# Designing a nanobody against PyrR

The target is the bifunctional protein PyrR from Lentisphaerota.

Target sequence: MQQHDRKLLFDEKKIAGDIEKVAKAICSDFSKDDLAEIAFLGIQLKGLPFARRIVESIKKSSNLEIPLGKLDISMYRDDIGMRKTLPQIHETDIPFDINNRTIILVDDVLHTGRTIRAALDAMSDYGRPAMIKLAVLVDRGMREFPIQADYVGEKHKVSGTEHISVSWKELEGIDAVYLSQKKTGV

Starting nanobody, numbered sequentially along the chain: QVQLVESGGGSVQAGGSLRLSCAASGVTDNIVLMGWFRQAPGKQREFVAAIDVGSGSTYYADSVKGRFTITRDNAKNTMYLQMDSLKPEDTAVYYCNAKEIDDGFGEYRYWGQGTQVTVSS

Predicted structure:
């Protein structure tokens, strides 16, 4: 067995600690009354499990039921006409009014910022939030857009030939963050 | 491009066994995980099992641990799901899945067309 080089970077325990850290940071930014007016939006697919776990952590610590929606960004990507493969479309479901609310937008990895730009564009079809804050599990650097996260699990800068990926039990059967390398000859 | 074709589905009585196959073509070094999902009528698609292409590590949903075994034949680019001790709640369309490294907008996934598994009591 060889290689394609997926190294385990963070295990289930580390990820759980990072989720708690992010949840606590969000709670520290808002009074309990303000926290009751927040809603979460998970970017499909990988942002949604992270968002659910943050909301569950806040519920455990504050006894607040915070609304959670899911957002597909596939039709807002800036490379649709340049790709040979059509994007996979997922469900958008926002069971709350986003107008004049603070929205916590959640994704697994912050890389170029292009996914977040697409998410902001997609959100504009649903209303005008008072504020949008961004939470990510991993900030890997290598930005191409002027975008930063307000809440970060781990900063782990990697090169342009390296990839950070997040696995969730709901999708891959394990909670893990992996580092991998591209192979030449692809 | 990656293409996945499932086979081996069918009908079986509770307690029986089936082996699903997933023939893969167009697989590149970018594929990091292969696995199975299933979808029962009226329910959301759910994770069943996966195998890491590089390490060979296997992962299972709790509902199938100890009953299902995922394996891969690297030489044939074929993945298998051995399903033992089948239960009526295992009835679903089973989908083969391959996941590649992030292409800038998240991880891309390839899906087969699905194969029906029906377990009667």
């Amino acid at each position: 067995m060889q290689q394609h080089d997926r190294k385990l970077l963070f295990d289930e325990k580390k990820i759980a600690g990072d989720i708690e850290k992010v949840a606590k940071a969000i709670c520290s930014d808002f009074s309990k009354d303000d926290l009751a007016e927040i809603a979460f939006l998970g970017i499909q697919l990988k942002g949604l499990p992270f968002a659910r776990r943050i909301v569950e952590s806040i519920k455990k610590s504050s006894n607040l039921e915070i609304p959670l929606g899911k957002l597909d960004i596939s039709m807002y990507r800036d490379d649709i006409g340049m790709r040979k493969t059509l994007p996979q479309i997922h469900e958008t479901d926002i069971p709350f009014d986003i107008n004049n609310r603070t929205i916590i937008l959640v994704d697994d990895v912050l890389h170029t910022g292009r996914t977040i730009r697409a998410a902001l564009d997609a959100m504009s079809d649903y209303g005008r939030p008072a504020m949008i804050k961004l939470a990510v599990l991993v900030d890997r650097g290598m930005r191409e857009f002027p975008i930063q996260a307000d809440y970060v699990g781990e900063k782990h800068k990697v090169s342009g030939t390296e990839h950070i990926s997040v696995s969730w039990k709901e999708l891959e059967g394990i909670d893990a963050v992996y580092l991998s390398q591209k192979k030449t000859g692809v | 491009q990656v293409q996945l074709v499932e086979s081996g589905g069918g009908s079986v009585q509770a307690g029986g066994s089936l082996r699903l196959s997933c023939a893969a073509s167009g697989v590149t070094d970018n594929i990091v995980l292969m696995g199975w999902f299933r979808q029962a009528p009226g329910k959301q698609r759910e994770f069943v099992a996966a195998i890491d292409v590089g390490s060979g590590s296997t992962y299972y949903a709790d509902s199938v641990k100890g009953r299902f075994t995922i394996t891969r034949d690297n030489a044939k680019n074929t993945m298998y799901l051995q399903m033992d001790s089948l239960k009526p709640e295992d009835t679903a369309v089973y989908y083969c899945n391959a996941k590649e490294i992030d292409d800038g907008f998240g991880e891309y996934r390839y899906w087969g067309q699905g194969t029906q598994v029906t377990v009667s009591s």

All structures and binding outcomes here are computer predictions, not measurements.

## Around the target's R6 and E172

What does G54I/G56H/R109K do to the starting design? It is predicted to diminish binding sharply. The nanobody's R109, in CDR3, forms a salt bridge with the target's E172, while the two CDR2 glycines contribute little contact. Lysine keeps the charge, yet the candidate cannot be placed reliably, and any of the substitutions could be responsible.

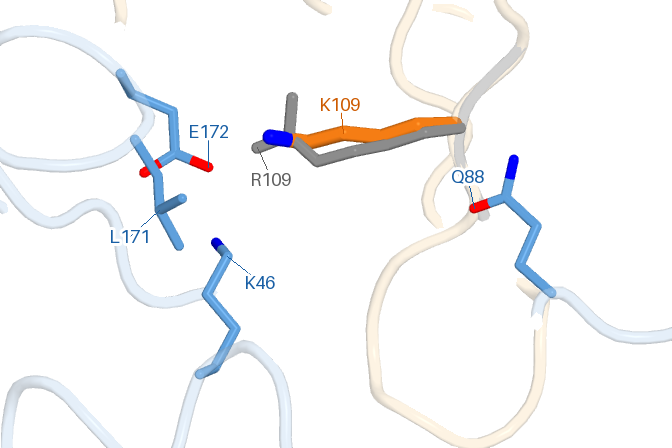
R109K overlaid on the earlier pose near K46, Q88 and E172, with the old side chain gray, the new one orange and target residues blue. In every panel, a dashed line is a polar contact in that particular model; only those that persist from model to model count as bonds in the text.

How does L33K fare alone? This candidate is expected to be a much weaker binder. The CDR1 leucine rests against the target's E172, and with lysine no dependable pose emerges. Despite the acidic neighbor, the site probably prefers a nonpolar side chain.

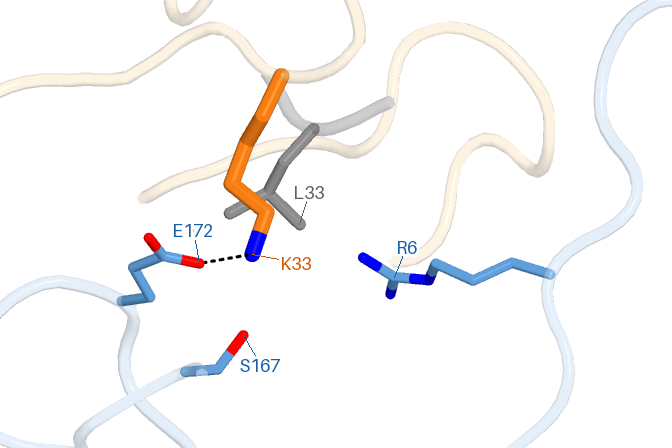
L33K beside the target's R6, S167 and E172.

What about D29K/D52I/F105N? Predicted binding falls steeply, leaving the pose uncertain. The nanobody gives up D52's salt bridge to the target's R6 and F105's aromatic contact with I73, R77 and R114. It also puts a positive charge where D29 meets the target's K183. Each could plausibly hurt.

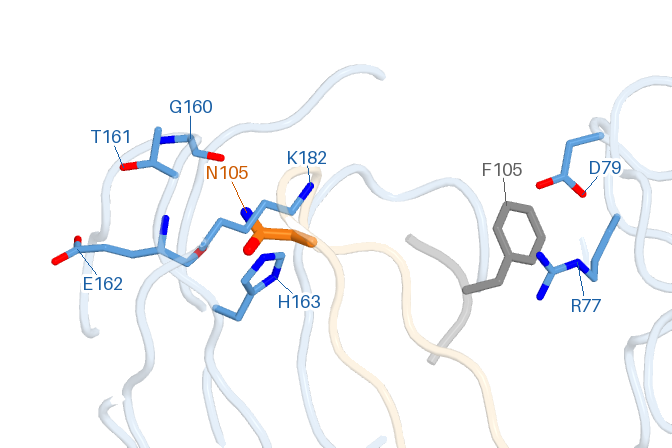
F105N overlaid on the earlier pose, near the target's R77, D79 and H163.

## CDR3 and its neighbors

Does Y108H make a difference? It is predicted to boost binding, and this candidate becomes the working design. The CDR3 tyrosine hydrogen-bonds to the backbone of the target's L86, whereas histidine only grazes R83 and Q88. Elsewhere, the nanobody's V53 gains contact with the target's Q3. These contacts don't clearly explain the gain.

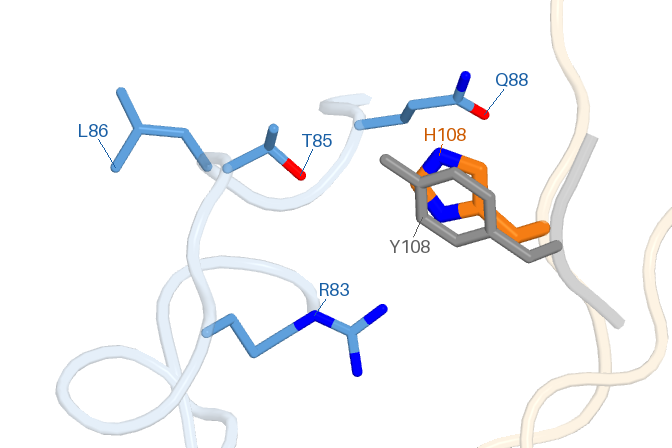
Y108H among the target's R83, T85, L86 and Q88.

What happens with N30I/G54R/I101S? A far weaker binder is expected, with no trustworthy pose. In CDR1, isoleucine cannot reproduce N30's side-chain hydrogen bonding, a possible cost at the target's K183 backbone. In CDR3, serine offers H163 of the target less nonpolar surface than I101 does. Arginine also adds bulk near the target's N-terminus.

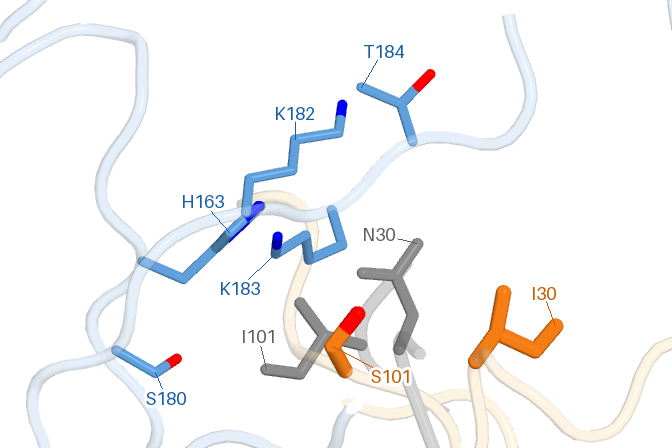
N30I and I101S overlaid on the earlier pose, near the target's H163 and K183.

Does D103N matter? Predicted binding hardly moves, so the working design stays. The CDR3 aspartate has no consistent partner, and asparagine merely brushes the target's K182, suggesting the charge is dispensable here.

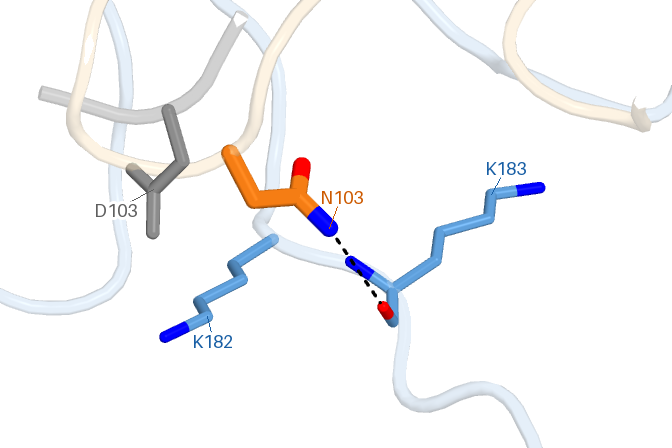
D103N near the target's K182 and K183, with the old binder overlaid on the new pose.

Where does L33R/G104D/F105G lead? It is predicted to diminish binding greatly, and the pose becomes unreliable. The nanobody loses the F105 ring lying against the target's R77, D79, R114 and T115, and gains a charge next door at 104. Arginine at 33 may share lysine's problem, but is not tested alone.

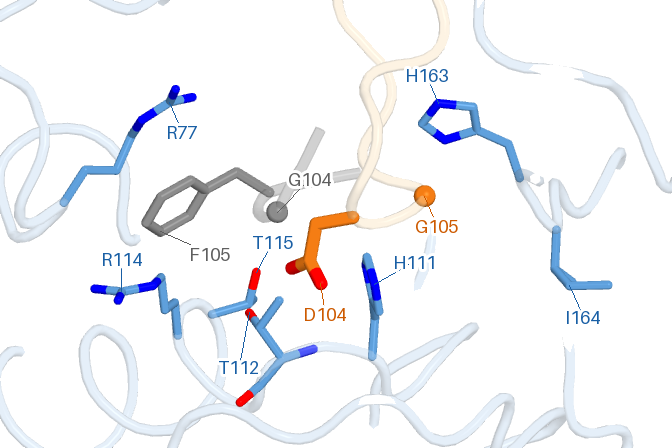
F105G and G104D overlaid on the earlier pose, near the target's R77, T112, R114 and T115.

## CDR2 and the target's E172–I174 loop

What does A50S change? The candidate is expected to be a stronger binder and takes over as the working design. The CDR2 alanine makes only glancing contact with the target's E172, while serine hydrogen-bonds to its backbone. A hydroxyl likely suits this spot because it adds a bond with very little bulk.

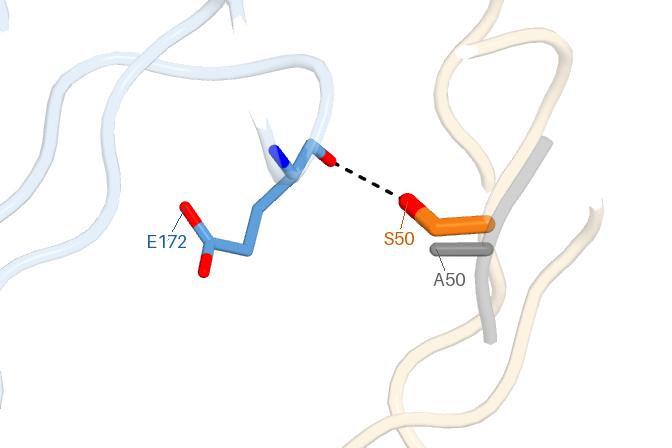
A50S next to the target's E172.

And Y59V, further along CDR2? Predicted binding drops heavily. Valine still meets the target's G173 and I174, but the nanobody loses S50's hydrogen bond and the contacts of V32 and D103 with the target's R6 and K182. The broad tyrosine ring may help seat the whole interface.

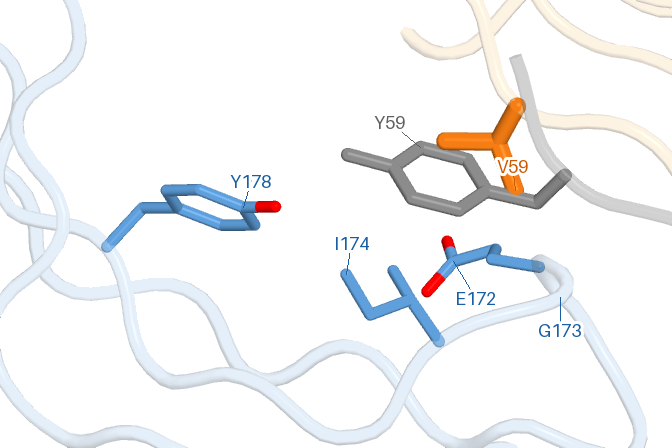
Y59V beside the target's E172, G173, I174 and Y178.

## The target's K46, R6 and E172

How does D52Q/K99E/R109N turn out? It is expected to be a much weaker binder, in a shifted pose. The nanobody's new E99 pairs with the target's K46, and Q52 hydrogen-bonds to the backbone of the target's D5. However, D52's salt bridge to R6 disappears, as do those from K99 and R109 to E172. Those losses probably outweigh the gains.

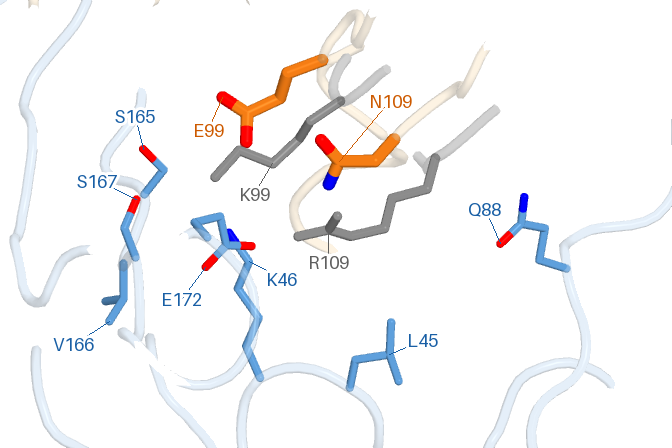
K99E and R109N near the target's K46, Q88 and E172.

Does I31L have an effect? Binding is predicted to stay about level, and the substitution is not kept. The CDR1 isoleucine has no regular partner, and leucine scarcely reaches the target's H4.

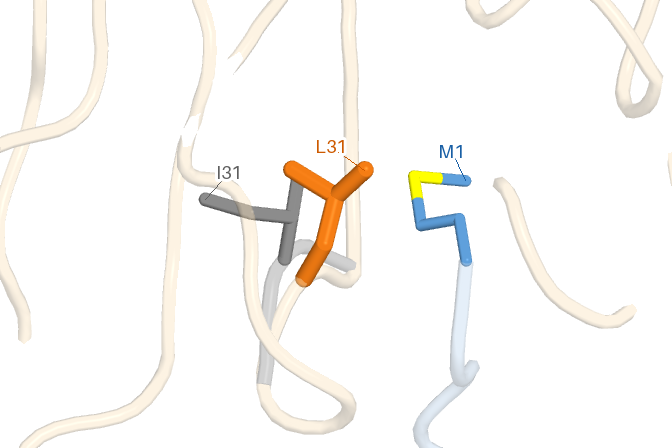
I31L near the target's M1.

What comes of S50A/K99Y/R109I? The prediction is a large loss of binding, with no convincing pose. Together, these nanobody substitutions remove the backbone hydrogen bond and both salt bridges to the target's E172. Leaving that residue without these partners is the likely cost.

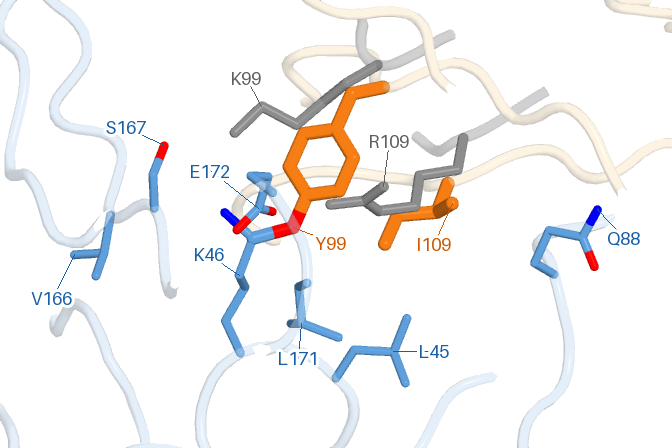
K99Y and R109I near the target's K46, L171 and E172.

What about V32I in CDR1? The candidate is expected to bind about as well as the working design, which stands. Valine and isoleucine both lean on the target's R6, so the extra carbon seems to add little.

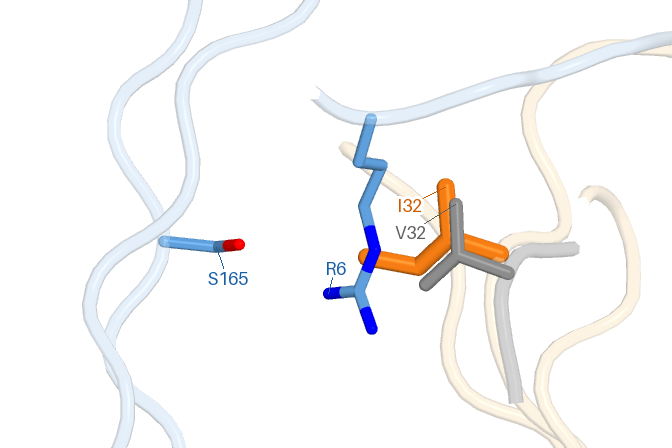
V32I beside the target's R6 and S165.

## The CDR3 tip and the target's I73–D79 stretch

How does K99E/D103E/G106Y compare? It is predicted to boost binding and becomes the working design. Where glycine had no lasting contact, the nanobody's Y106 lies against the target's I73, R77, D79, R114 and T115 and hydrogen-bonds to D78. It takes over much of this patch from F105, which now meets the target's T112.

The nanobody's E99 trades a salt bridge with the target's E172 for one with K46, though it now sits near E172's like charge. E103 loses the salt bridge that D103 had by now formed with the target's K182. The tyrosine is a plausible source of the gain, but no candidate isolates it.

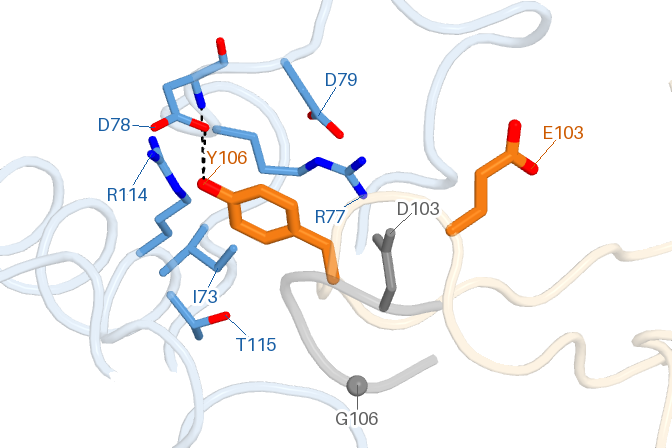
G106Y and D103E near the target's I73, R77, D78 and R114, with the old binder overlaid on the new pose.

What follows from N30R/D102P/Y106F? A weaker binder is expected, and the pose moves. Lacking the hydroxyl, the nanobody's F106 makes no hydrogen bond to the target's D78 and contacts only R77 and R83. P102 gains a backbone hydrogen bond to the target's H163, while R30 finds no stable partner. The hydroxyl may anchor the ring, although proline could also reshape the loop.

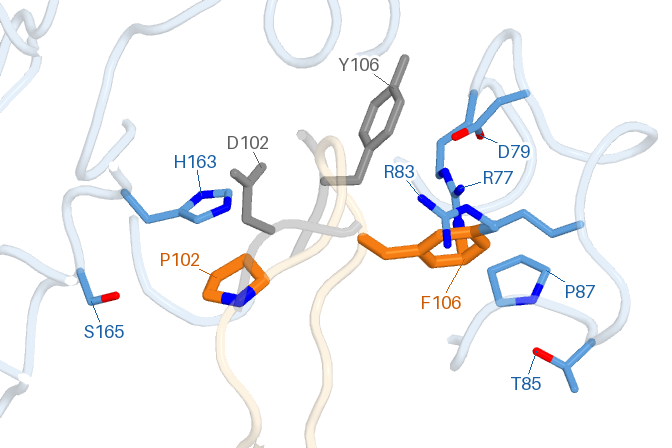
Y106F and D102P near the target's R77, D79, R83 and H163.

What does F105L do? Predicted binding is essentially unchanged, so phenylalanine stays. The ring touches the target's H111 and T112; leucine meets T112 and R114 and makes a backbone hydrogen bond to T115. With the nanobody's Y106 alongside, an aromatic seems optional here.

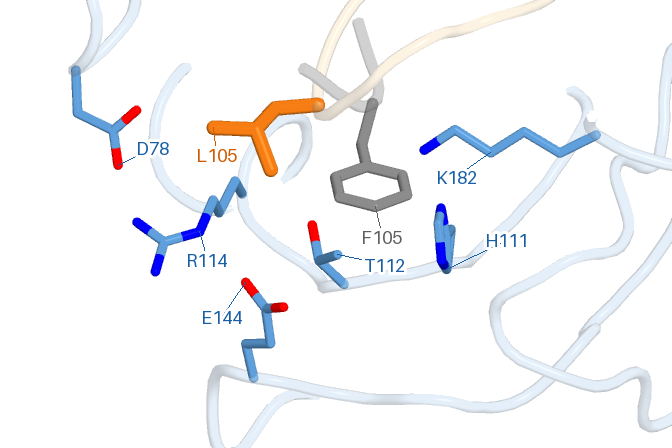
F105L among the target's H111, T112 and R114.

## What this target wants

The best design carries A50S/K99E/D103E/G106Y/Y108H and is expected to be a much stronger binder than the starting nanobody.

Final sequence: QVQLVESGGGSVQAGGSLRLSCAASGVTDNIVLMGWFRQAPGKQREFVASIDVGSGSTYYADSVKGRFTITRDNAKNTMYLQMDSLKPEDTAVYYCNAEEIDEGFYEHRYWGQGTQVTVSS

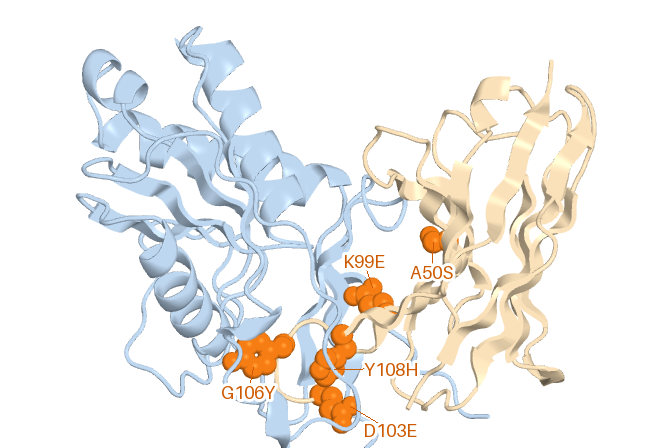
The final complex, with the target pale blue, the binder pale orange and side chains that differ from the start as orange spheres.

Around the target's L171–I174, the predictions favor a nanobody with nonpolar L33, a small hydroxyl at 50 and a large ring at 59, alongside the untested framework contacts F37 and F47. They also favor histidine over tyrosine at 108, where it ends up hydrogen-bonded to the target's R83.

With less certainty, since the evidence comes from combined substitutions, they favor tyrosine at 106 to cover the target's I73–D79 stretch and bond to D78. The same caveat applies to the nanobody's salt bridges: D52 with R6, E99 with K46 and R109 with E172. Phenylalanine or leucine suits 105, and conservative changes at 31, 32 and 103 are tolerated.

The predictions argue against a positive charge at 33, shrinking Y59 to valine, or stripping the target's E172 of its polar partners.